Minibinder design against the RNA polymerase sigma factor CnrH

The starting design is a 73-residue helical minibinder that lays its second helix across CnrH from Rhodobacterales, with its first helix alongside. All structures and binding changes described here are computed predictions, unconfirmed by measurement.

Target sequence: MLFPLFQYGFLHVSFDHQLKEALPHLWRYGFSLTRDRVQADDLVQDSVERALRKRKLWDQSQPLKPWVMKILLNVFRDRFRARNRLAEVPFEPEYSGSVEDRSVEDRSELNAVVARMQTLPETQLQALQLVAFGGLTYAECAEVLGVPTGTILSRVARARAKLNEDAAKAAPTLRSVT

Starting binder: MSREERIKAKLRKLMEELEEEIEELAEYDEERAEFLIKKHDFLISLLFFMVYGDEDEERWKEALWREFGEFFR

Structure prediction before any mutation:
């Protein structure tokens, strides 16, 4: 079978190397979940610590990134089930007021896209967060979330369509030319 | 100009403005500059999802480096 050779090529990359490669994805994913720098940093740190403690449980025939993303998601769920995240989100200082705004209109458009992302149905948001920020393939995302790959494809397509619709509304229209 | 091209152009401009902001902050507040770098990476990831989200991840990672490599430091 030709498929095993390609898969086994990934088995030669060490746990430490794959974890290092996953770190930017872990942070982006964690920040997408928490929307707070301090919480995202803490979530990633805890997840890496757990991954290191549990490294013997990792199936070396599989990529590390989906496995560690599942660890991070489980840590996040455990932490935020005990509280209403939307009603109890405390202070949000760092992402909104770090410098003088020089491009208020452009920054407002980006903030609007990020805010629109939060209005997606939860299952679409989960798929978006793992694919866009976690860097998972659709099959890997399906495995982490425990659904068929076709379900992920439809969730990603719907999430993407909604976000692109909002971005198009912010752009100049052709009617203003006539 | 297509919808995708307009989105890419606007996000490129915003990313450039964030880079200038990061450079200015690096003199005064290294921790905040680090956060803006991570936020920049987050915004680029969102851009690629919006433009390439129905492509194979390996293929759009290649497109990412080809088109925006200077923003992924």
């Amino acid at each position: 079978m030709l498929f095993p050779l390609f898969q086994y090529g990934f088995l030669h990359v060490s746990f430490d190397h794959q974890l290092k490669e996953a770190l930017p994805h872990l942070w982006r994913y964690g920040f997408s979940l928490t929307r707070d720098r301090v919480q995202a940093d803490d979530l990633v740190q805890d997840s890496v610590e757990r991954a290191l403690r549990k490294r013997k449980l990792w199936d070396q025939s599989q990529p590390l990134k989906p496995w560690v993303m599942k660890i991070l998601l489980n840590v996040f769920r455990d932490r935020f089930r005990a509280r209403n995240r939307l009603a109890e989100v405390p202070f949000e200082p760092e992402y909104s007021g770090s410098v003088e705004d020089r491009s208020v209109e452009d920054r407002s458009e980006l903030n609007a896209v990020v805010a629109r992302m939060q209005t997606l149905p939860e299952t679409q948001l989960q798929a978006l967060q793992l694919v866009a920020f976690g860097g998972l393939t659709y099959a890997e995302c399906a495995e982490v979330l425990g659904v068929p790959t076709g379900t992920i494809l439809s969730r990603v397509a719907r999430a993407r369509a909604k976000l692109n619709e909002d971005a198009a509304k912010a752009a100049p229209t052709l009617r203003s030319v006539t | 100009m297509s919808r995708e091209e307009r989105i890419k152009a606007k996000l490129r401009k915003l990313m450039e403005e964030l880079e200038e902001e990061i450079e200015e902050l690096a003199e005064y507040d290294e921790e905040r500059a680090e956060f803006l770098i991570k936020k920049h990476d987050f915004l680029i990831s969102l851009l690629f999802f919006m433009v390439y989200g129905d492509e194979d991840e390996e293929r759009w990672k290649e497109a990412l480096w080809r088109e925006f490599g200077e923003f992924f430091r």

On the second helix, Phe42, Leu46, Phe49 and Met50 meet a largely hydrophobic target surface that includes Phe31, Val113, Met117, Leu128, Phe133 and Leu163. Salt bridges flank this patch. Each candidate is made from the baseline, the best design so far, and compared with it. Mutations always refer to the binder.

The first candidate combines Phe42 to Tyr, Ser45 to Leu and Glu57 to Trp, and is predicted to be detrimental to binding. In the baseline, Phe42 sits against target Arg28, Phe31, Ser32 and Phe133, Ser45 hydrogen bonds to target Arg28, and Glu57 pairs with target Lys65. The variant cannot be placed reliably, so the responsible change is unknown.

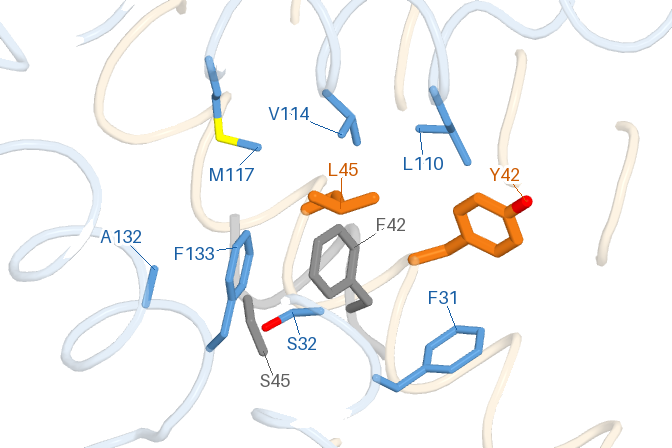
Phe42 to Tyr and Ser45 to Leu near target Phe31, Ser32 and Phe133, with old side chains gray, new ones orange and target residues blue. Each close-up shows one of several predicted models, with close polar atoms joined by dashes; the description keeps to bonds found in a majority of the models.

Following Ser45 to Met, the target is expected to be bound about as well as by the baseline. Methionine gives up the hydrogen bond to target Arg28 but lies against both that residue and Phe133. Nonpolar contact may make up for the lost bond. The baseline keeps serine.

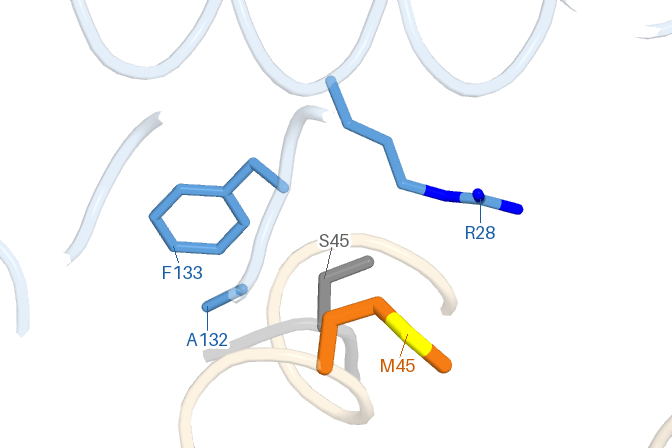
Ser45 to Met beside target Arg28, Ala132 and Phe133.

If the binder carries Phe42 to Ile alone, it is predicted to bind less strongly. No dependable pose emerges. The shorter, branched side chain probably cannot fill the space the ring occupies between target Arg28, Phe31 and Phe133.

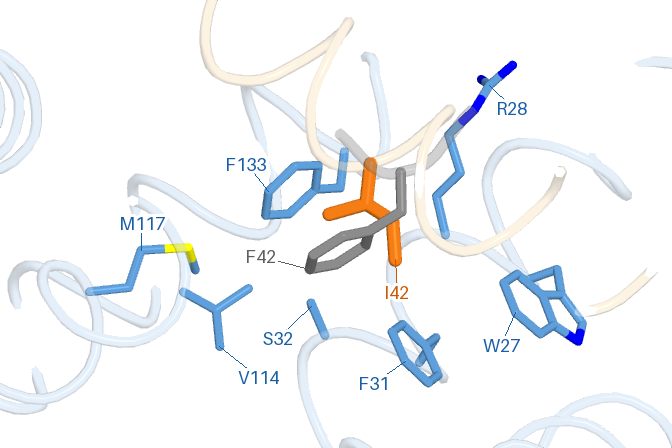
Phe42 to Ile among target Arg28, Phe31, Ser32 and Phe133.

One would expect the variant with Phe35 to Tyr, Met50 to Glu and Gly53 to Gln to bind more weakly than the baseline. Its placement is uncertain. Phe35 originally leans on target Arg37, Met50 on Leu163 and Asn164, and loop residue Gly53 grazes Tyr138. A charge beside the target leucine could be costly, though it is not tested alone.

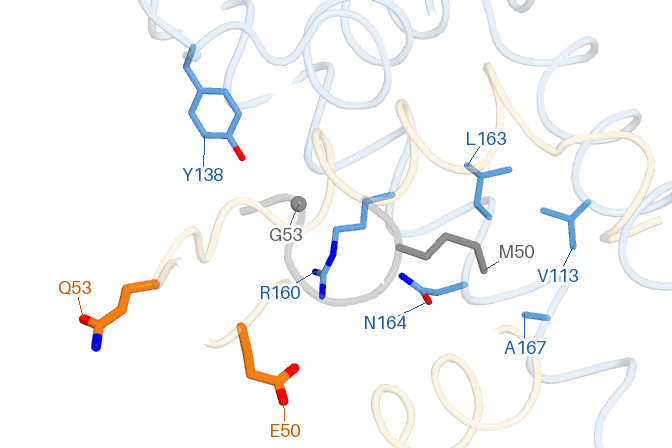
Met50 to Glu and Gly53 to Gln, laid onto the earlier pose near target Tyr138, Arg160, Leu163 and Asn164.

For binding, the combination of Glu4 to Ile, Ile7 to Asp and Glu57 to Leu is computed to be detrimental. The two first-helix residues originally only brush target Arg160 and Asn164. Leucine cannot keep the salt bridge to target Lys65, but without a trustworthy pose the cause stays open.

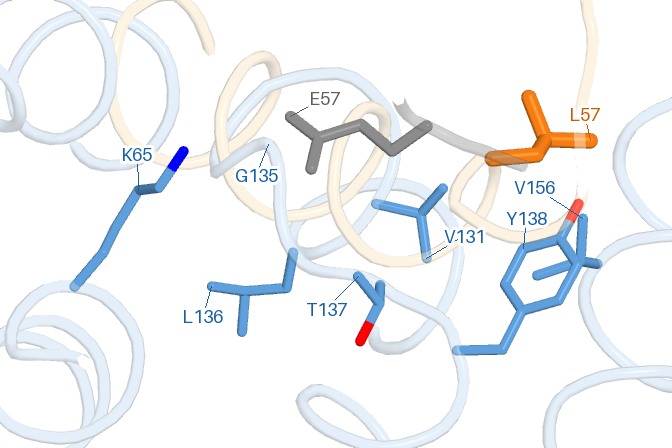
Glu57 to Leu, laid onto the earlier pose near target Lys65, Leu136 and Tyr138.

With Arg3 to Lys, Glu31 to Asp and Met50 to Phe, predicted binding is worse than the baseline's. The first two keep their charges but shorten side chains that reach target Ala168 and Arg37, respectively. The third puts a rigid ring where flexible methionine meets target Leu163. The model finds no convincing arrangement to tell these effects apart.

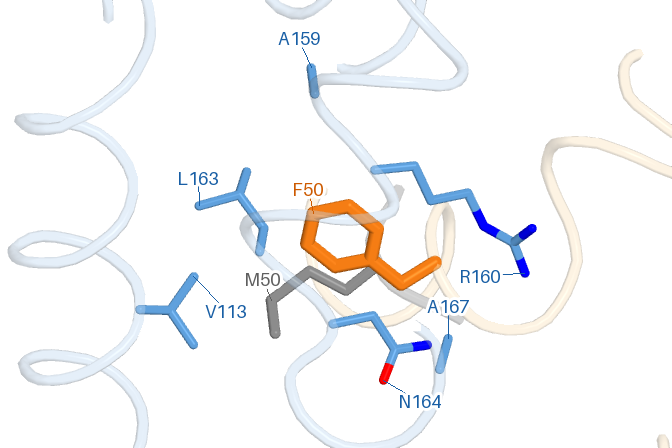
Met50 to Phe near target Val113, Leu163 and Asn164.

A binder with Leu14 to Trp, Leu36 to Ile and Phe49 to Leu is predicted to hold the target less strongly. Leu14 starts against target Asp106, and Leu36 at the edge of Val99. Phe49 fits among target Leu128, Ala132, Val156 and Arg160, a pocket leucine may underfill, although the variant's pose is too uncertain to show this.

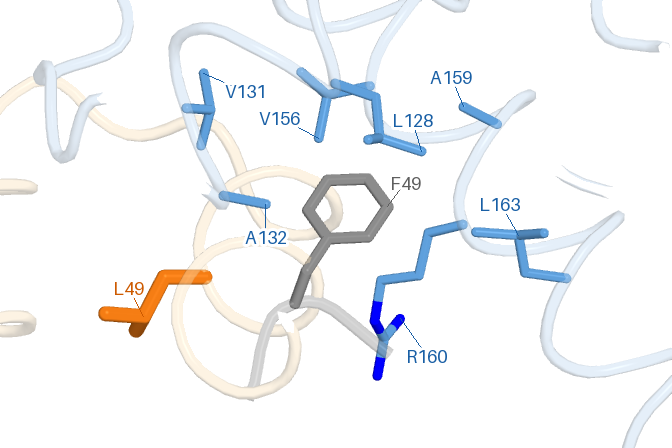
Phe49 to Leu, laid onto the earlier pose among target Leu128, Ala132, Val156 and Arg160.

One would expect the Trp60 to Lys variant to bind more tightly, and it becomes the baseline. On the third helix, tryptophan only skims target Val131 and Ala132, and lysine makes no lasting contact. The binder shifts, bringing its Phe49 against target Val131. Removing a bulky, poorly engaged ring may let the second helix seat better.

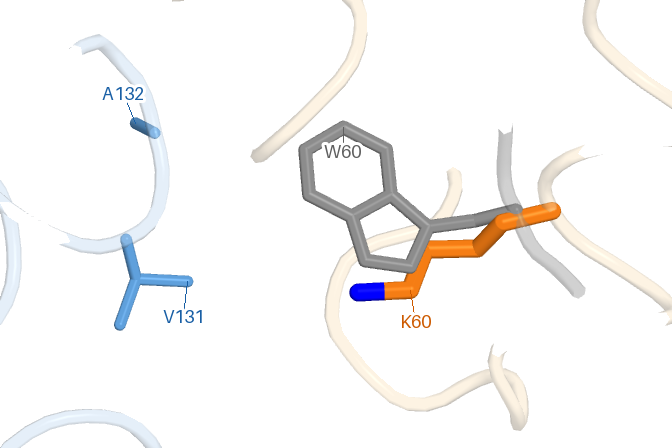
Trp60 to Lys near target Val131 and Ala132.

Together, Ile7 to Tyr, Phe42 to Trp and Phe72 to Tyr are predicted to be beneficial, and all are carried forward. Trp42 keeps the phenylalanine's partners, extends to target Arg35, Val114 and Met117, and hydrogen bonds to the backbone of Arg28. Tyr7 lightly touches target residues including Arg116, while Tyr72 stays clear. The pose shifts and binder Leu46 loses target Val114. The larger indole, with its NH donor, is a plausible but unisolated source of the gain.

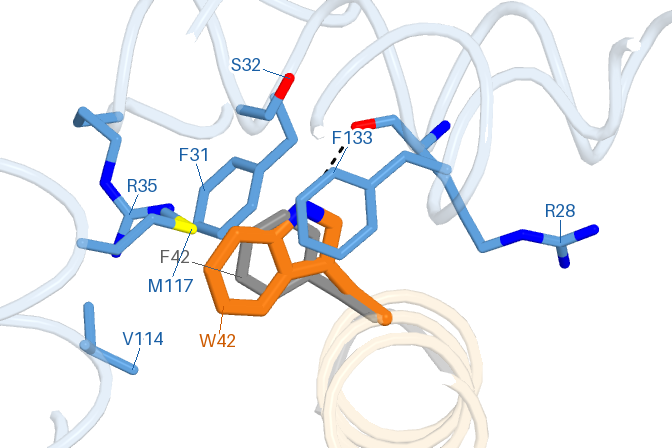
Phe42 to Trp among target Arg28, Phe31, Arg35, Val114, Met117 and Phe133.

Following Glu30 to Asp, Lys60 to Arg and Leu64 to Pro, the target is expected to be bound far better, making this the new baseline. Arg60 hydrogen bonds to the backbone of target Leu136. Neither loop position, 30 or 64, has steady target contact, though proline could stiffen its loop. Binder Tyr7 gains target Ala167 and binder Leu18 gains Leu110, while binder Arg3 leaves Asn164. These changes do not clearly explain so large a gain.

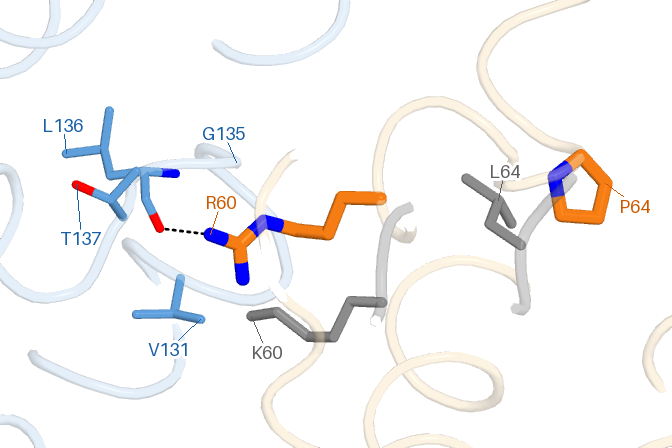
Lys60 to Arg and Leu64 to Pro near target Gly135, Leu136 and Thr137, with the old binder laid onto the new pose.

If the binder takes Ala9 to Glu, Arg32 to Glu and Phe68 to Leu, it is predicted to bind about as strongly as before. Arg32 only grazes target Asp101, whereas Glu32 forms a salt bridge with target Arg37. Positions 9 and 68 make no steady contact. An exposed ion pair competes with water and may be worth little. The baseline is unchanged.

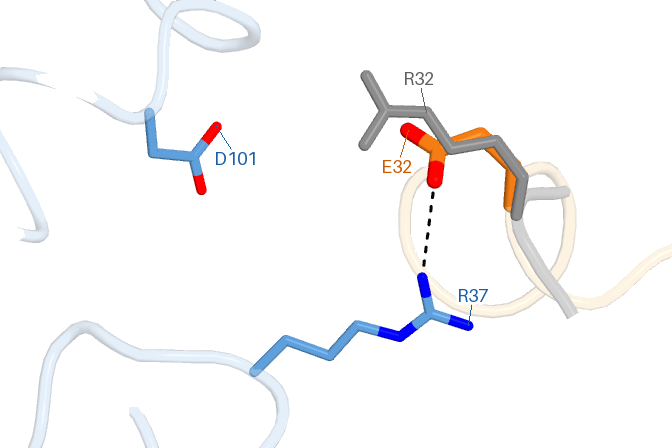
Arg32 to Glu near target Arg37 and Asp101.

One would expect the variant with Glu31 to Asp, Arg32 to Glu and Phe71 to Tyr to bind more tightly, so it replaces the baseline. Position 31 trades its salt bridge with target Arg37 for a backbone hydrogen bond. Glu32 just reaches target Arg37 and Val99, and Tyr71 stays off the target. Binder Tyr7 gains a hydrogen bond to target Arg116, while binder Lys39 loses its pairing with Asp101. Acidic residues suit the neighborhood of Arg37, but no single mutation can be credited.

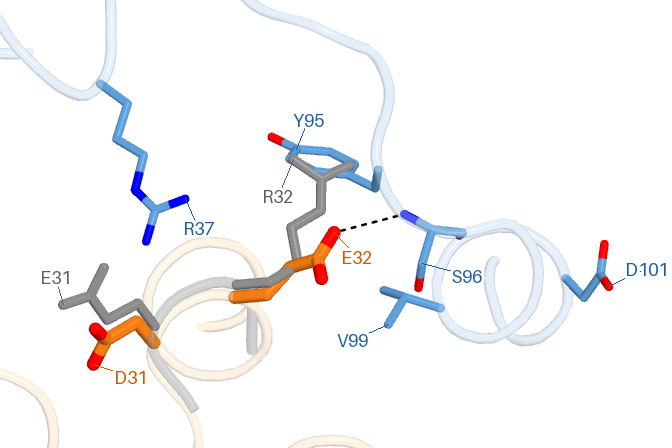
Glu31 to Asp and Arg32 to Glu near target Arg37, Val99 and Asp101.

As far as predicted binding goes, Glu32 to Arg, Lys38 to Gly and Leu46 to Phe are together strongly detrimental. Arg32 finds a salt bridge with target Glu100, but Gly38 loses the one with target Asp41 and most contact with Trp27. Glycine also tends to weaken helices. Phe46 reaches target Leu128 and Leu163 but leaves Val114, and the binder shifts, possibly because the ring crowds the site.

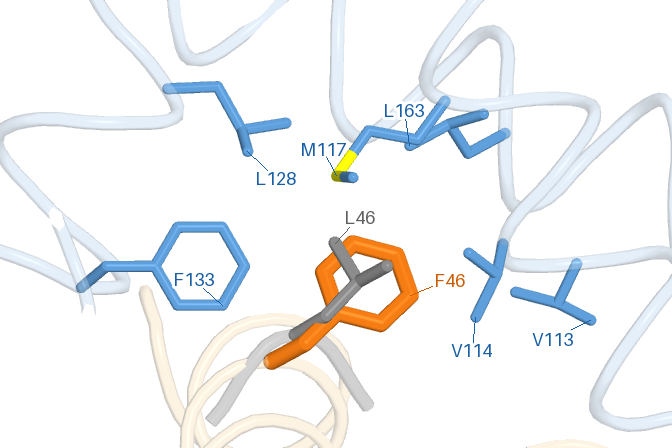
Leu46 to Phe among target Val113, Val114, Met117, Leu128, Phe133 and Leu163.

After Leu18 to Phe, Phe35 to Met and Met50 to Phe, modelled binding is far worse than the baseline's. Phe18 still meets target Leu110, but Met35 keeps only Arg37, losing the aromatic partners Trp27 and Phe31. Phe50 moves from target Val113 toward Ala167, and the backbone hydrogen bonds from position 50 to target Arg160 and Asn164 disappear as the pose shifts. Losses at both ends of the second helix may add up.

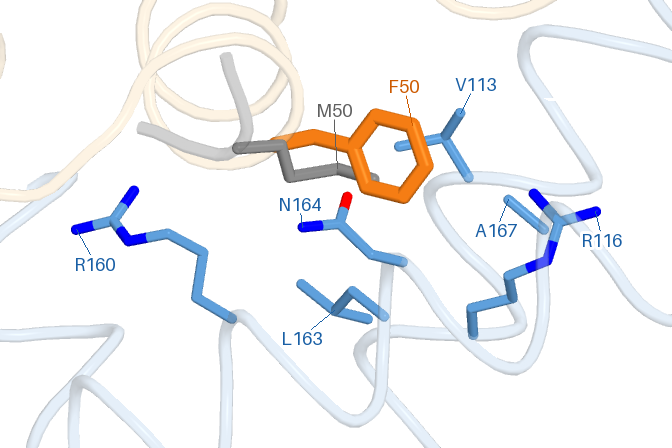
Met50 to Phe near target Val113, Arg160, Leu163, Asn164 and Ala167.

Given Ala33 to Ser, Arg60 to Glu and Tyr72 to Arg, the binder is predicted to bind about as strongly, and the baseline stands. Positions 33 and 72 have no steady contact. Arg60 by now only brushes target Val131, and Glu60 is similarly marginal near Tyr138 and Leu153. In the shifted pose, binder Glu57 pairs with target Arg160, perhaps offsetting lost hydrogen bonds from binder Tyr7 and Met50.

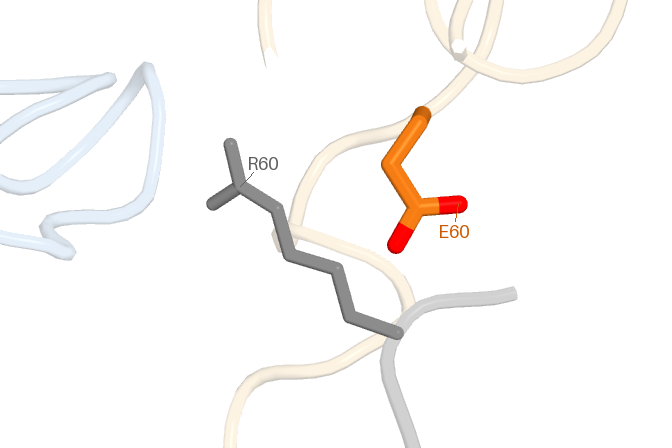
Arg60 to Glu, with the old binder laid onto the new pose and no target residue close enough to draw.

One would expect the variant with Glu32 to Tyr, Lys38 to Arg and Leu47 to Gln to bind far more weakly. It has no reliable pose. Glu32 is peripheral, but Lys38 fits against target Trp27 while pairing with Asp41, and Leu47 covers target Leu110. A broader charged group or a polar amide could upset those fits.

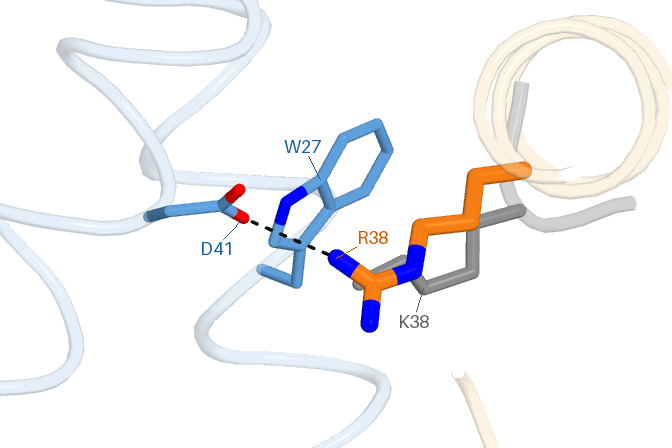
Lys38 to Arg beside target Trp27 and Asp41.

On its own, Trp42 to Ile is predicted to be strongly detrimental. Isoleucine touches target Trp27, Arg28, Phe31 and Phe133, but loses Ser32, Arg35, Val114, Met117 and the backbone hydrogen bond. The binder shifts, and its Lys38 separates from target Asp41. As with Phe42 to Ile, the pocket appears to need a large, flat side chain.

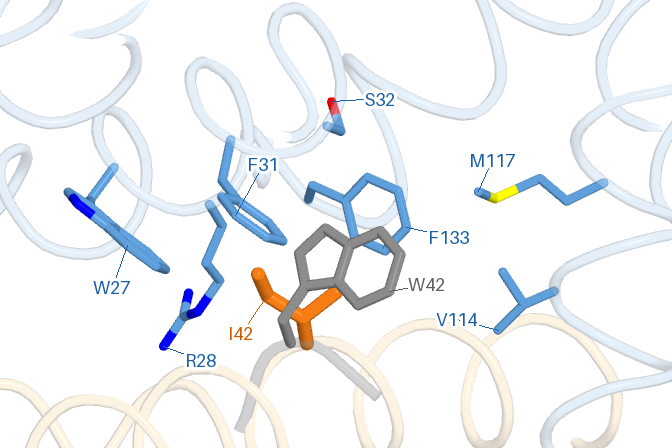
Trp42 to Ile among target Trp27, Arg28, Phe31, Val114, Met117 and Phe133.

Following Arg3 to Phe, Leu11 to His and Val51 to Gln, the target is expected to be bound far worse. Light contacts with target Ala168 and Asn164 vanish, as does the backbone hydrogen bond from position 51 to target Arg160. Binder Tyr7 and Leu18 also lose their holds on target Arg116 and Leu110. Polar replacements at 11 and 51 may disturb how the binder's helices fit together.

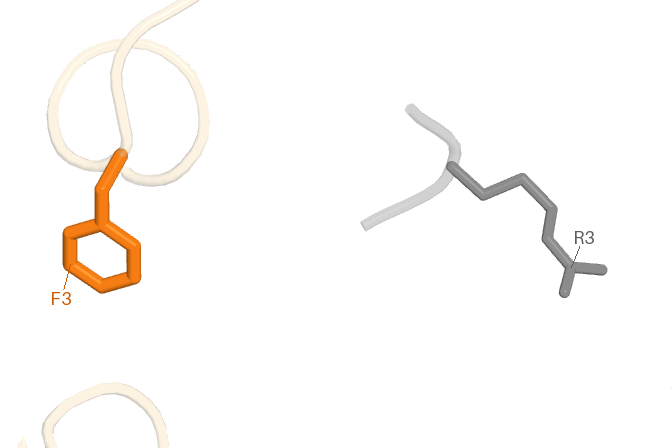
Arg3 to Phe, with the old binder laid onto the new pose and no target residue near enough to show.

The best design is the baseline established by Glu31 to Asp, Arg32 to Glu and Phe71 to Tyr. It also carries Tyr7, Asp30, Trp42, Arg60, Pro64 and Tyr72. Its modelled interface is confident, and it is predicted to bind far better than the start.

Final binder: MSREERYKAKLRKLMEELEEEIEELAEYDDDEAEFLIKKHDWLISLLFFMVYGDEDEERRKEAPWREFGEYYR

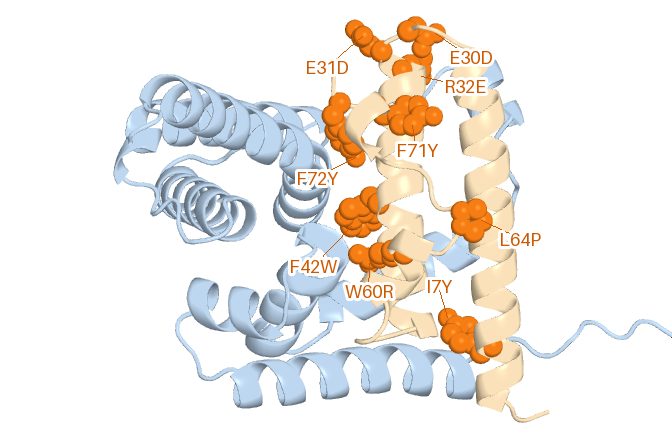
The final complex, with the target pale blue, the binder pale orange and side chains that differ from the start as orange spheres.

The predictions favor a second helix anchored by a large aromatic at binder position 42, with tryptophan reaching target Phe31, Met117 and Phe133 and bonding to the Arg28 backbone. Around it, they favor Phe35 against target Trp27 and Phe31, Lys38 paired with target Asp41, Leu46 and Leu47 on the hydrophobic stretch from target Leu110 to Met117, Phe49 in the pocket at target Leu128 and Val156, and flexible Met50 beside target Leu163. Backbone hydrogen bonds from positions 49 to 51 hold target Arg160. Support for most of these residues comes from grouped mutations.

At the edges, the best design has Tyr7 by target Arg116 and acidic residues near target Arg37. Position 45 accepts serine or methionine, and position 60 does better with lysine than tryptophan. The predictions argue most directly against isoleucine at 42, and more tentatively against phenylalanine at 46 or 50, replacing Lys38, and polar side chains at 11, 47 or 51. An extra salt bridge at the rim does not by itself signal better predicted binding.